The target was a BrnT family toxin from Desulfovibrionaceae.

Target sequence: MRFEFDTNKSHANRTKHGIDFIEIQALWDDPDLLVIPAKTEDEPRFLAIGRIAGKHWSVVITFRGQAVRIISARRSRKNEVLLYEG

Starting nanobody (VHH) sequence: QVQLVESGGGVVQPGRSLRLSCAASGSTDLVFTMGWYRQAPGKQRELVASILTSTDGTNYADSVKGRFTISRDNSKNTMYLQMNSLKPEDTAVYYCYARGYTFLSPAIVLIVKYWGQGTQVTVSS

This is the structural model for those sequences.
Amino acid sequence: MRFEFDTNKSHANRTKHGIDFIEIQALWDDPDLLVIPAKTEDEPRFLAIGRIAGKHWSVVITFRGQAVRIISARRSRKNEVLLYEG
Amino acid sequence: QVQLVESGGGVVQPGRSLRLSCAASGSTDLVFTMGWYRQAPGKQRELVASILTSTDGTNYADSVKGRFTISRDNSKNTMYLQMNSLKPEDTAVYYCYARGYTFLSPAIVLIVKYWGQGTQVTVSS
């Protein structure tokens, strides 16, 4: 599996949220990674919720053929942490 | 579907080395993690090492750090575990595993774990 993303959006995400789209890929090493449907207008989108070094992150993704496209990444909200933890 | 086949297990003396292999086949394009678990008799299955298919980023259990090395050959869909300085406590069945996506519909995705059959590693004099 490979990731794809807009480089300018990745840089902007680091400035705004403290993580870029290369760094966020470590979320996929989380054995408890949760993926749920997300709000969408045309193509299906999903919210990936997981942990990196004890911190919870939420990532908006879509699937483009065999690639996962990263749309945005931020710290998880309280309700997203509750879904992740059960 | 993903199929995993382990090889390379056996009986060795303490301090020796073994190299485990795991060949992956099927719908491997959506696999995002591969790794090794082990299970000794009467114990819980434990993570030994894992590798991300996107970055080749690795993770190791504390008990094997500095002795074991996980690697991948992308061209052959094969993962390896080099096990050096083996100890009797490394005796276990070693399982290859993978995690990947599968789709129930265009709007519903699941994370699925795949397991190999296991290969026995025995470290004894």
């Amino acid at each position: 599996m490979r990731f794809e993303f807009d480089t300018n959006k990745s840089h902007a995400n680091r400035t705004k949220h403290g993580i870029d789209f290369i760094e966020i890929q470590a979320l996929w090493d989380d054995p408890d990674l949760l993926v749920i449907p997300a709000k969408t207008e045309d193509e299906p989108r999903f919210l990936a919720i997981g942990r990196i070094a004890g911190k919870h992150w939420s990532v908006v993704i879509t699937f483009r053929g065999q690639a996962v496209r990263i749309i945005s990444a931020r710290r998880s909200r309280k309700n997203e942490v509750l879904l992740y933890e059960g | 579907q993903v199929q995993l086949v382990e090889s390379g297990g056996g009986v060795v003396q303490p301090g020796r080395s073994l190299r485990l292999s795991c060949a992956a086949s099927g719908s491997t394009d959506l696999v995002f993690t591969m790794g090794w678990y082990r299970q000794a008799p009467g114990k819980q299955r434990e993570l030994v090492a894992s590798i991300l298919t996107s970055t080749d980023g690795t993770n190791y259990a504390d008990s094997v750090k500095g002795r074991f090395t996980i690697s991948r050959d992308n061209s052959k869909n094969t993962m390896y575990l080099q096990m050096n300085s083996l100890k009797p406590e490394d005796t276990a069945v070693y399982y290859c595993y993978a995690r990947g996506y599968t789709f129930l519909s265009p709007a519903i995705v699941l994370i699925v774990k795949y397991w190999g059959q296991g290969t026995q590693v025995t470290v004894s004099s």

All structures and binding outcomes described here came from computational prediction, and none was measured.

The first design carried the binder mutations I111Y and K113F, and its predicted affinity trailed that of the starting nanobody by a wide margin. In CDR3, Ile111 had rested against the target's Leu33 and Val35, while Lys113 had only grazed its Pro31. The variant could not be placed reliably on the target. Tyrosine may have been too bulky for that aliphatic patch, but the two mutations were not tested separately.

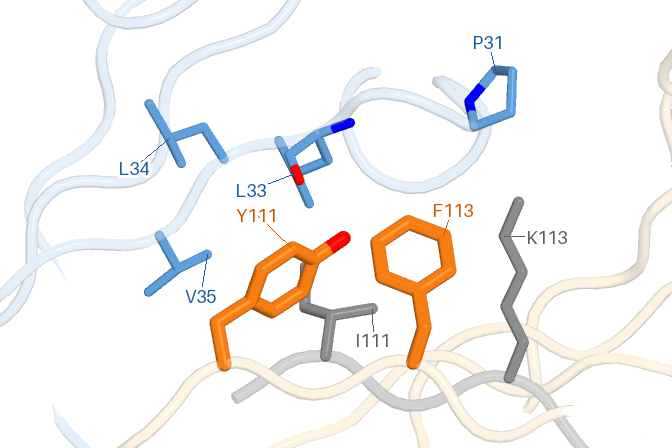
I111Y and K113F near target Pro31, Leu33, Leu34 and Val35, with old side chains in gray, new ones in orange and target residues in blue. Each close-up shows one of several predicted models, with close polar atoms joined by dashes; the discussion ignores those that don't recur across predictions.

Carrying F32L in CDR1 and T55Y in CDR2, the binder formed a far weaker predicted interaction than the running best, still the starting nanobody. Phe32 had packed against the target's Met1, Trp28 and Leu33, whereas Thr55 had hardly reached its Gln25. No dependable binding pose emerged. A smaller side chain on that hydrophobic cluster was a plausible cause, although this pair alone could not establish it.

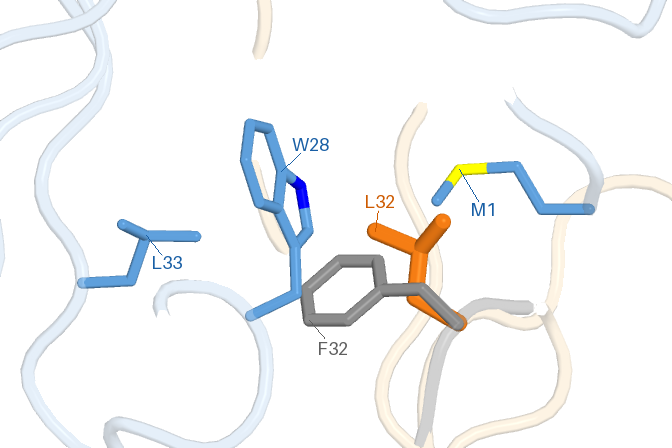
F32L beside target Met1, Trp28 and Leu33, with the variant laid onto the earlier design's pose.

F32L alone, compared with the running best, produced much looser predicted binding. The pose was again uncertain, so this mutation did not need T55Y to do harm. Leucine is hydrophobic, but it probably lacked the reach and flat face that had let the phenyl ring span the target's Met1, Trp28 and Leu33.

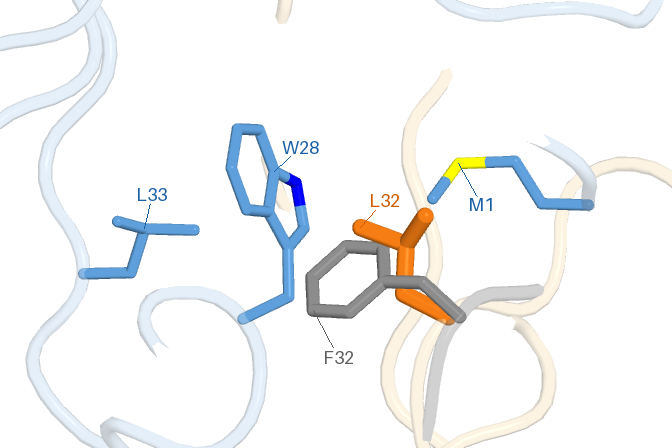
The F32L variant superimposed on the earlier pose, with target Met1, Trp28 and Leu33.

The combination of S54N and K113R was predicted to be a strongly affinity-reducing change. Ser54 in CDR2 had lain against the target's Phe3, and binder Lys113 had sat at the fringe of the interface. The modelled complex was too uncertain to show new contacts. A larger polar amide may have suited the aromatic neighbour poorly, though a contribution from the arginine could not be excluded.

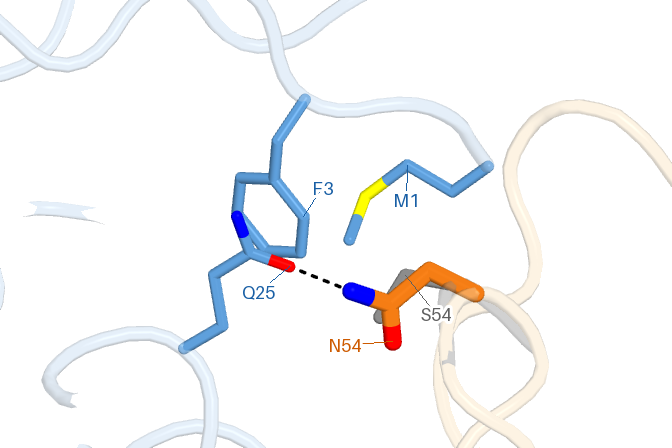
S54N with target Met1, Phe3 and Gln25.

The predicted affinity conferred by V109W fell far below that of the running best. Val109 in CDR3 had nestled against the target's Phe46 and Phe63. Tryptophan can pair well with aromatic rings, yet this variant found no convincing position on the target. The indole was probably too large for a space that had accommodated valine.

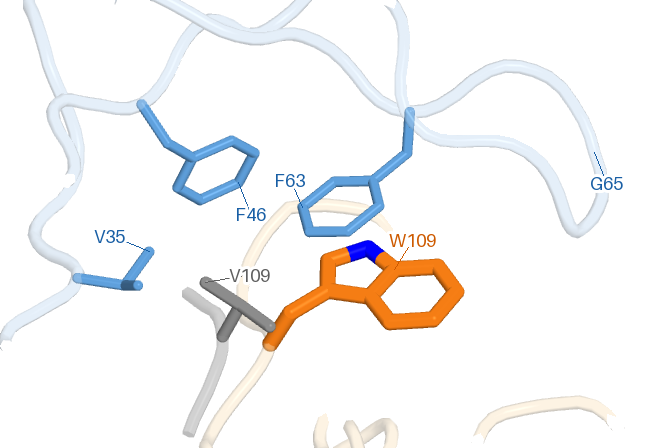
V109W with target Val35, Phe46, Phe63 and Gly65.

With S54A, the binder formed a stronger modelled interaction, and this design became the running best. Ala54 kept the contact that serine had made with the target's Phe3 and added one with its Arg2. Removing the hydroxyl left a small nonpolar side chain, which probably sat against the phenyl ring without the cost of stripping water from a polar group.

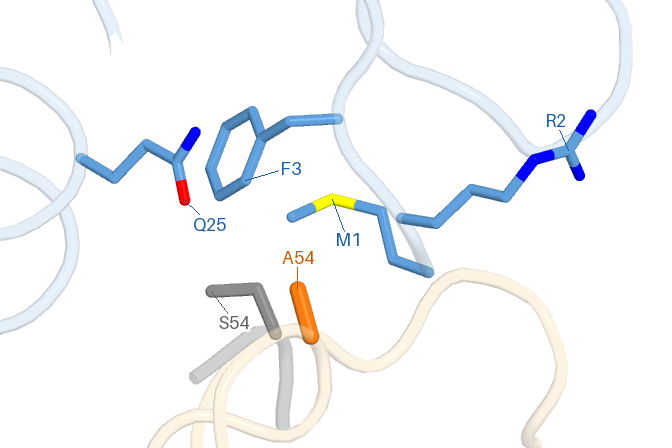
S54A with target Met1, Arg2, Phe3 and Gln25.

V109L, added to the S54A design, produced looser predicted binding. Leu109 retained valine's contacts with the target's Phe46 and Phe63 and also reached its Val35, while binder Ala54 gained a contact with target Met1. These extra contacts did not explain the decline. Taken with V109W, the result suggested that position 109 needed a compact side chain.

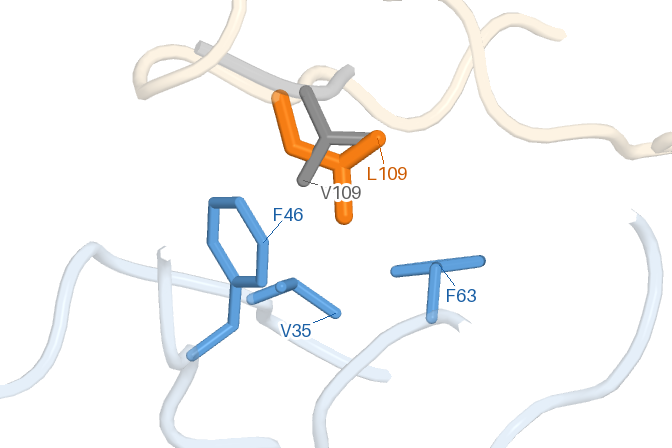
V109L among target Val35, Phe46 and Phe63.

For the modelled complex, R99E was a severely affinity-reducing change. Arg99 in CDR3 had hydrogen-bonded to the backbone of the target's Trp28 and Asp30 and leaned on its Pro31. The glutamate variant yielded no trustworthy pose. A shorter, negatively charged side chain cannot donate hydrogen bonds to backbone carbonyls, and it may also have been repelled by the target's acidic Asp29, Asp30 and Asp32.

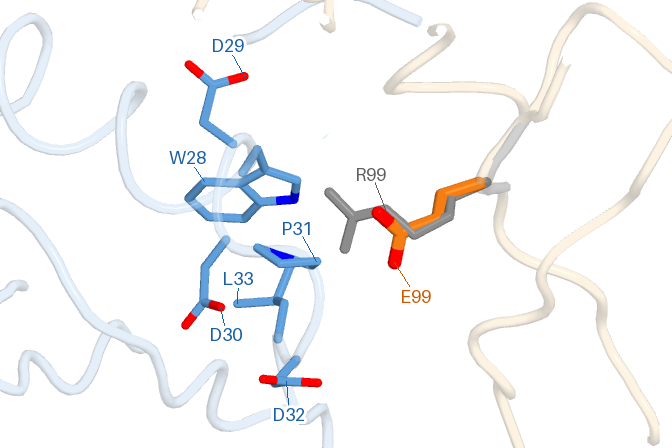
R99E overlaid on the earlier design's pose, alongside the target stretch from Trp28 to Leu33.

The predicted affinity conferred by Y101F and V109P, both in CDR3, exceeded that of the running best, and both were carried forward with S54A. Phe101 gave up tyrosine's hydrogen bond to the target's Trp28 but still covered its Met1, Val35 and Phe63. Pro109 met target Phe46 and Phe63 as valine had. Elsewhere, binder Val31 gained a backbone-to-backbone hydrogen bond with target Met1, and binder Ala54 lost touch with target Arg2. Phenylalanine may have suited the largely nonpolar surroundings, and proline may have stiffened the loop without adding bulk, but neither could be credited individually.

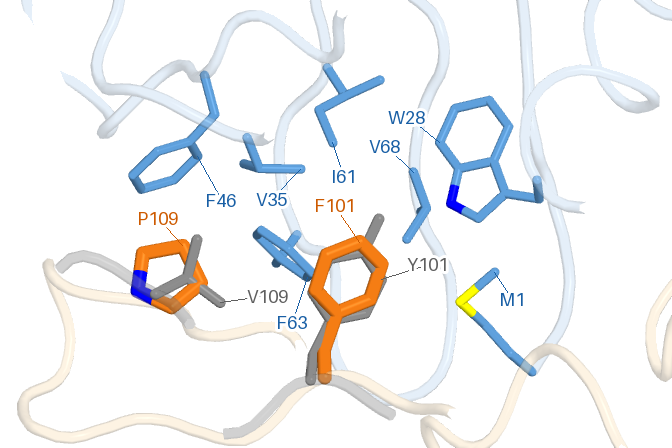
Y101F and V109P with target Met1, Trp28, Val35, Phe46 and Phe63 among the surrounding residues.

Carrying L52H, the binder was predicted to hold the target more weakly than the new running best did. Leu52 in CDR2 had rested on the target's Trp28 and Asp29, whereas histidine lay against its Phe3 and Trp28. Two hydrogen bonds disappeared, from binder Thr33 to the target's Trp28 backbone and from binder Ser50 to target Asp29. The binder's Leu30, Phe101 and Pro109 picked up packing contacts, apparently without compensating. The more polar, rigid ring may have shifted the neighbouring residues out of bonding position.

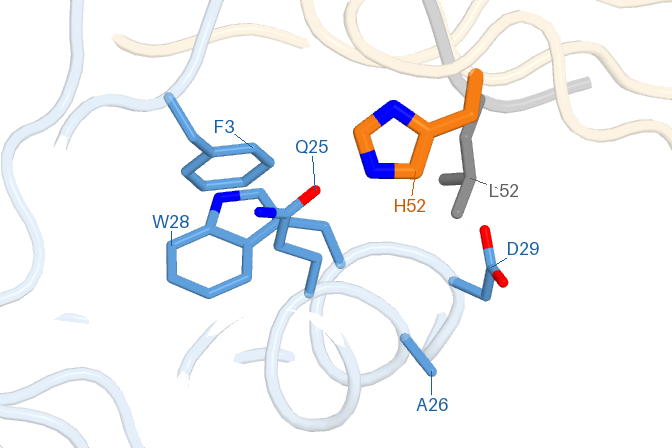
L52H with target Phe3, Gln25, Ala26, Trp28 and Asp29.

A54G in the binder gave looser computed binding than the running best. Without its methyl group, residue 54 left the target's Phe3 and only brushed its Met1, and binder Ile111 lost contact with target Val35. New hydrogen bonds ran from binder Asp29 to target Gln66 and from binder Thr53 to the target's Met1 backbone. The lost packing, perhaps together with glycine's flexibility, seemed to outweigh them.

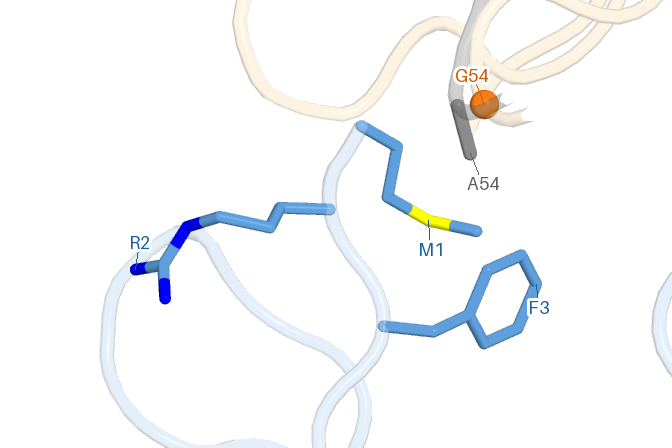
A54G beside target Met1, Arg2 and Phe3.

Together, T53W and A54Y in CDR2 were predicted to reduce affinity sharply. Thr53 had just touched the target's Met1, and tryptophan made no consistent contact in its place. Tyr54 lay on the target's Met1 and Arg2 instead of Phe3. The binder also lost the Ser50 hydrogen bond to target Asp29, along with the packing of Phe32 on target Leu33 and of Arg99 on target Pro31. Two adjacent large rings probably disturbed how the nanobody was seated.

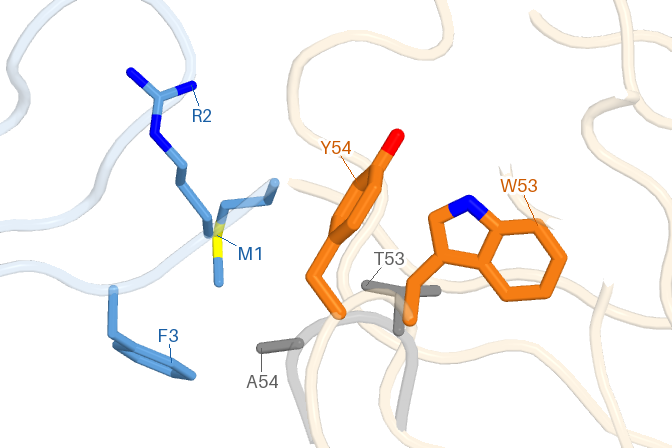
T53W and A54Y beside target Met1, Arg2 and Phe3.

The affinity computed for F32W trailed far behind that of the running best. Trp32 kept phenylalanine's contacts with the target's Met1, Trp28 and Leu33 and added a hydrogen bond to the Trp28 backbone. However, binder Thr33 lost its own bond to that backbone, and binder Ser50 lost its bond to target Asp29, the same losses seen with L52H. New contacts from the binder's Asp29, Leu30 and Thr53 did not rescue the design. Since both leucine and tryptophan fared badly, this site appeared closely fitted to phenylalanine.

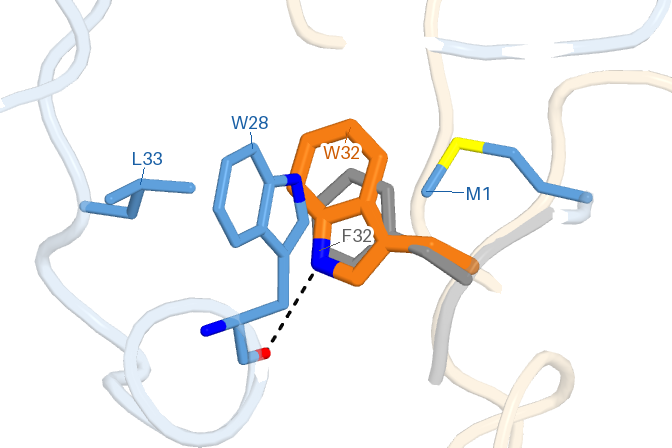
F32W against target Met1, Trp28 and Leu33.

With V31A in CDR1 and F101L in CDR3, the predicted interaction was much weaker than that of the running best. Val31 had bonded to the target's Met1 through the backbone, and Phe101 had bridged its Met1, Val35 and Phe63. The variant's placement was unreliable. Alanine could in principle make the same backbone bond, so the missing ring was the likelier cause, but that remained an inference.

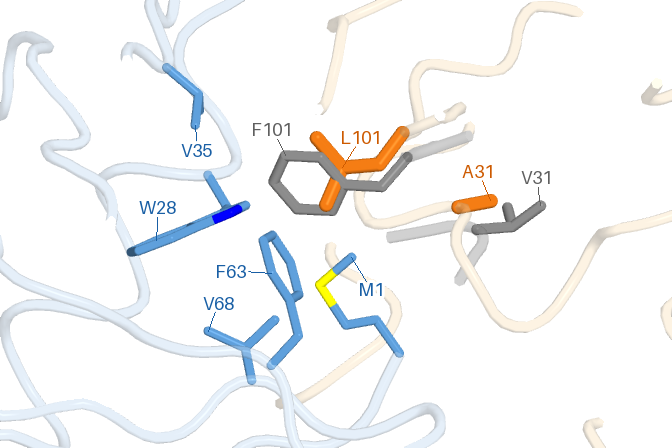
V31A and F101L with target Met1, Trp28, Val35, Phe63 and Val68.

L52I with F101Y produced far looser predicted binding than the running best. No credible pose showed what became of the Leu52 contacts with target Trp28 and Asp29, or of the hydrophobic packing around binder residue 101. Earlier designs had bound in a defined pose with Tyr101, which cast suspicion on isoleucine and its branch next to the backbone. Those models had lacked binder Pro109, however, so the tyrosine could not be cleared.

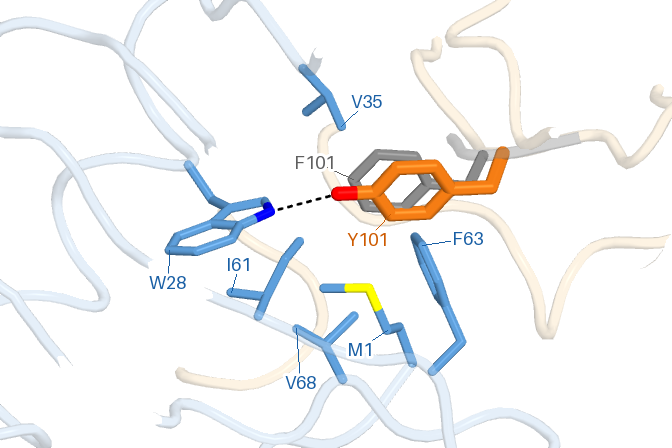
F101Y with target Met1, Trp28, Val35, Ile61, Phe63 and Val68.

The pairing of F32L and F101V was a strongly affinity-reducing change in the prediction. It removed two binder rings that had shared the target's Met1, one extending to its Trp28 and Leu33 and the other to its Val35 and Phe63. The complex could not be modelled with confidence. F32L had already been very damaging alone, so this design said little about valine at position 101.

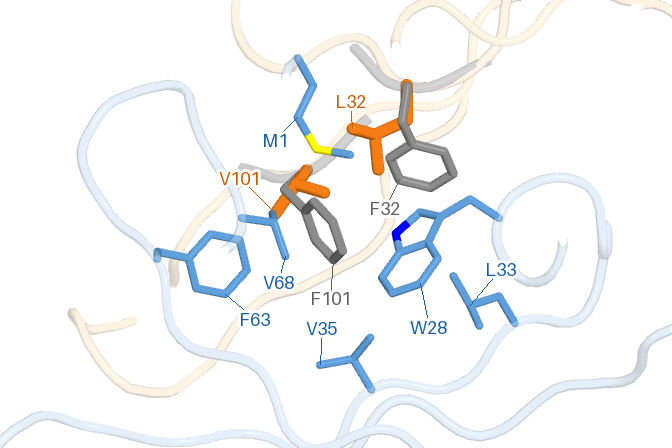
F32L and F101V laid onto the earlier design's pose, with target Met1, Trp28, Leu33, Val35, Phe63 and Val68.

The expected affinity with D29Y and T55E was far below that of the running best. In the binder's CDR1, Tyr29 still packed against target Gln66 but lost the backbone-to-backbone hydrogen bond that aspartate had made with target Met1. Binder Thr55 had by now settled against target Gln25, whereas glutamate only skimmed the target's Ile22, Gln25 and Ala26. Binder Leu30 also left Gln66, although binder Thr53 gained a bond to the Met1 backbone. Loosening in either loop could have accounted for the decline.

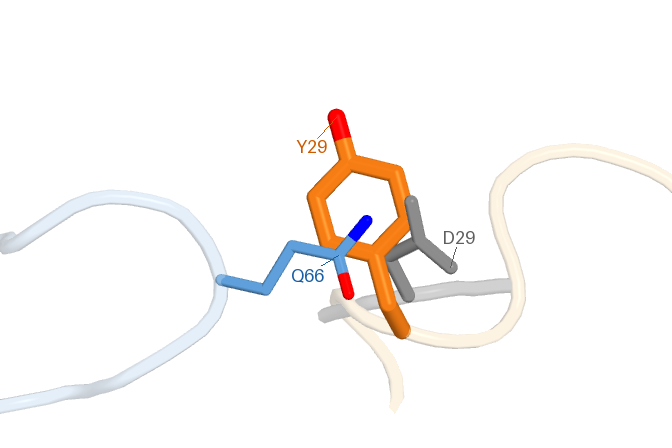
The binder mutation D29Y next to target Gln66.

Carrying G57A in CDR2 and K113V in CDR3, the binder formed a stronger predicted interaction than the running best, and both mutations were kept. Residue 57 had no persistent target contact before or after, and Val113 gave up lysine's glancing touch on target Pro31. Binder Phe32 also lost its contact with target Leu33. The contacts therefore did not explain the gain. An indirect effect on loop shape or stability was possible, from either mutation or both.

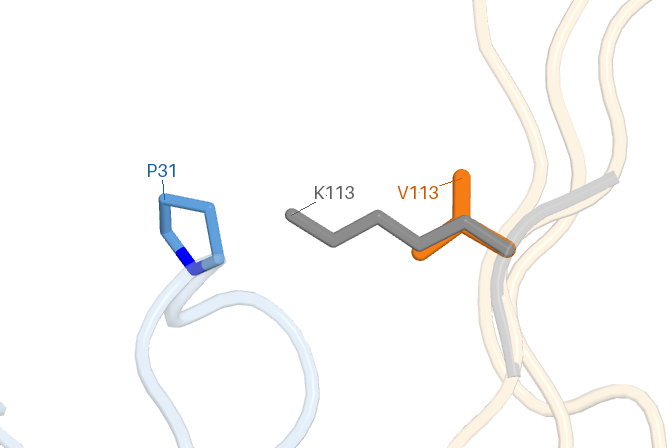
K113V with target Pro31.

A54G and F101Y, made on this updated running best, produced much looser modelled binding. Gly54 traded alanine's packing on target Phe3 for a backbone-to-backbone hydrogen bond with target Met1. Tyr101 kept the contacts with the target's Met1, Val35 and Phe63 and restored the hydrogen bond to its Trp28, while binder Leu30 came away from Met1. A54G alone had caused a milder decline, which hinted that tyrosine added to the cost, although that comparison involved an earlier background.

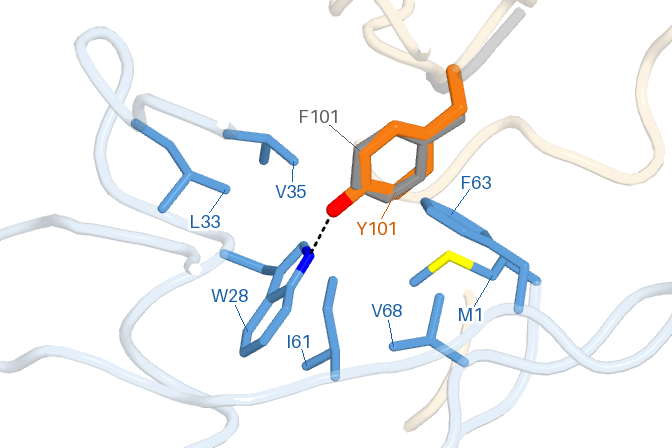
F101Y surrounded by target Met1, Trp28, Leu33, Val35, Ile61, Phe63 and Val68.

The best design overall carried S54A, G57A, Y101F, V109P and K113V. It was predicted to bind far better than the starting nanobody, and its interface was modelled with confidence.

Final sequence: QVQLVESGGGVVQPGRSLRLSCAASGSTDLVFTMGWYRQAPGKQRELVASILTATDATNYADSVKGRFTISRDNSKNTMYLQMNSLKPEDTAVYYCYARGFTFLSPAIPLIVVYWGQGTQVTVSS

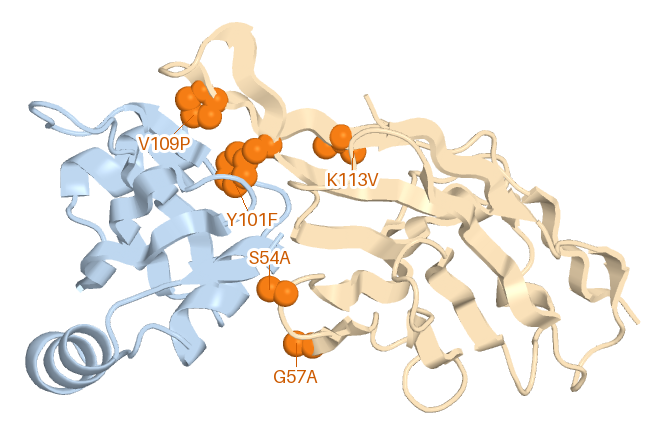
The whole final complex, with the target in pale blue, the binder in pale orange and the side chains that differ from the start as orange spheres.

The predictions favored a binder that covered this target's hydrophobic surface with closely sized side chains. That meant phenylalanine at binder position 32 against target Met1 and Trp28, leucine at 52 against target Trp28 and Asp29, and alanine at 54 against target Phe3. In CDR3 they favored an aromatic ring at 101 over target Met1, Val35 and Phe63, and a compact residue at 109 against target Phe46 and Phe63, with phenylalanine and proline the best pairing tried. Binder Phe103 and Ile111 extended this surface onto target Phe63 and Leu33, respectively. Binder Ala57 and Val113 were favored as a pair despite making no steady contact.

The favored polar contacts centred on binder Arg99, which bonded to the target backbone at Trp28, Asp30 and Pro31. The best design also had hydrogen bonds from binder Thr33 to the target's Trp28 backbone, from binder Ser50 and Asn59 to target Asp29, and from the backbone of binder Asp29 and Val31 to target Met1, although none of these binder residues was mutated alone. The predictions disfavored an acidic residue at 99, leucine or tryptophan at 32, histidine at 52, glycine at 54, paired bulky rings at 53 and 54, and larger side chains at 109. Extra contacts or hydrogen bonds did not by themselves improve predicted binding, and preserving the existing fit appeared to matter more.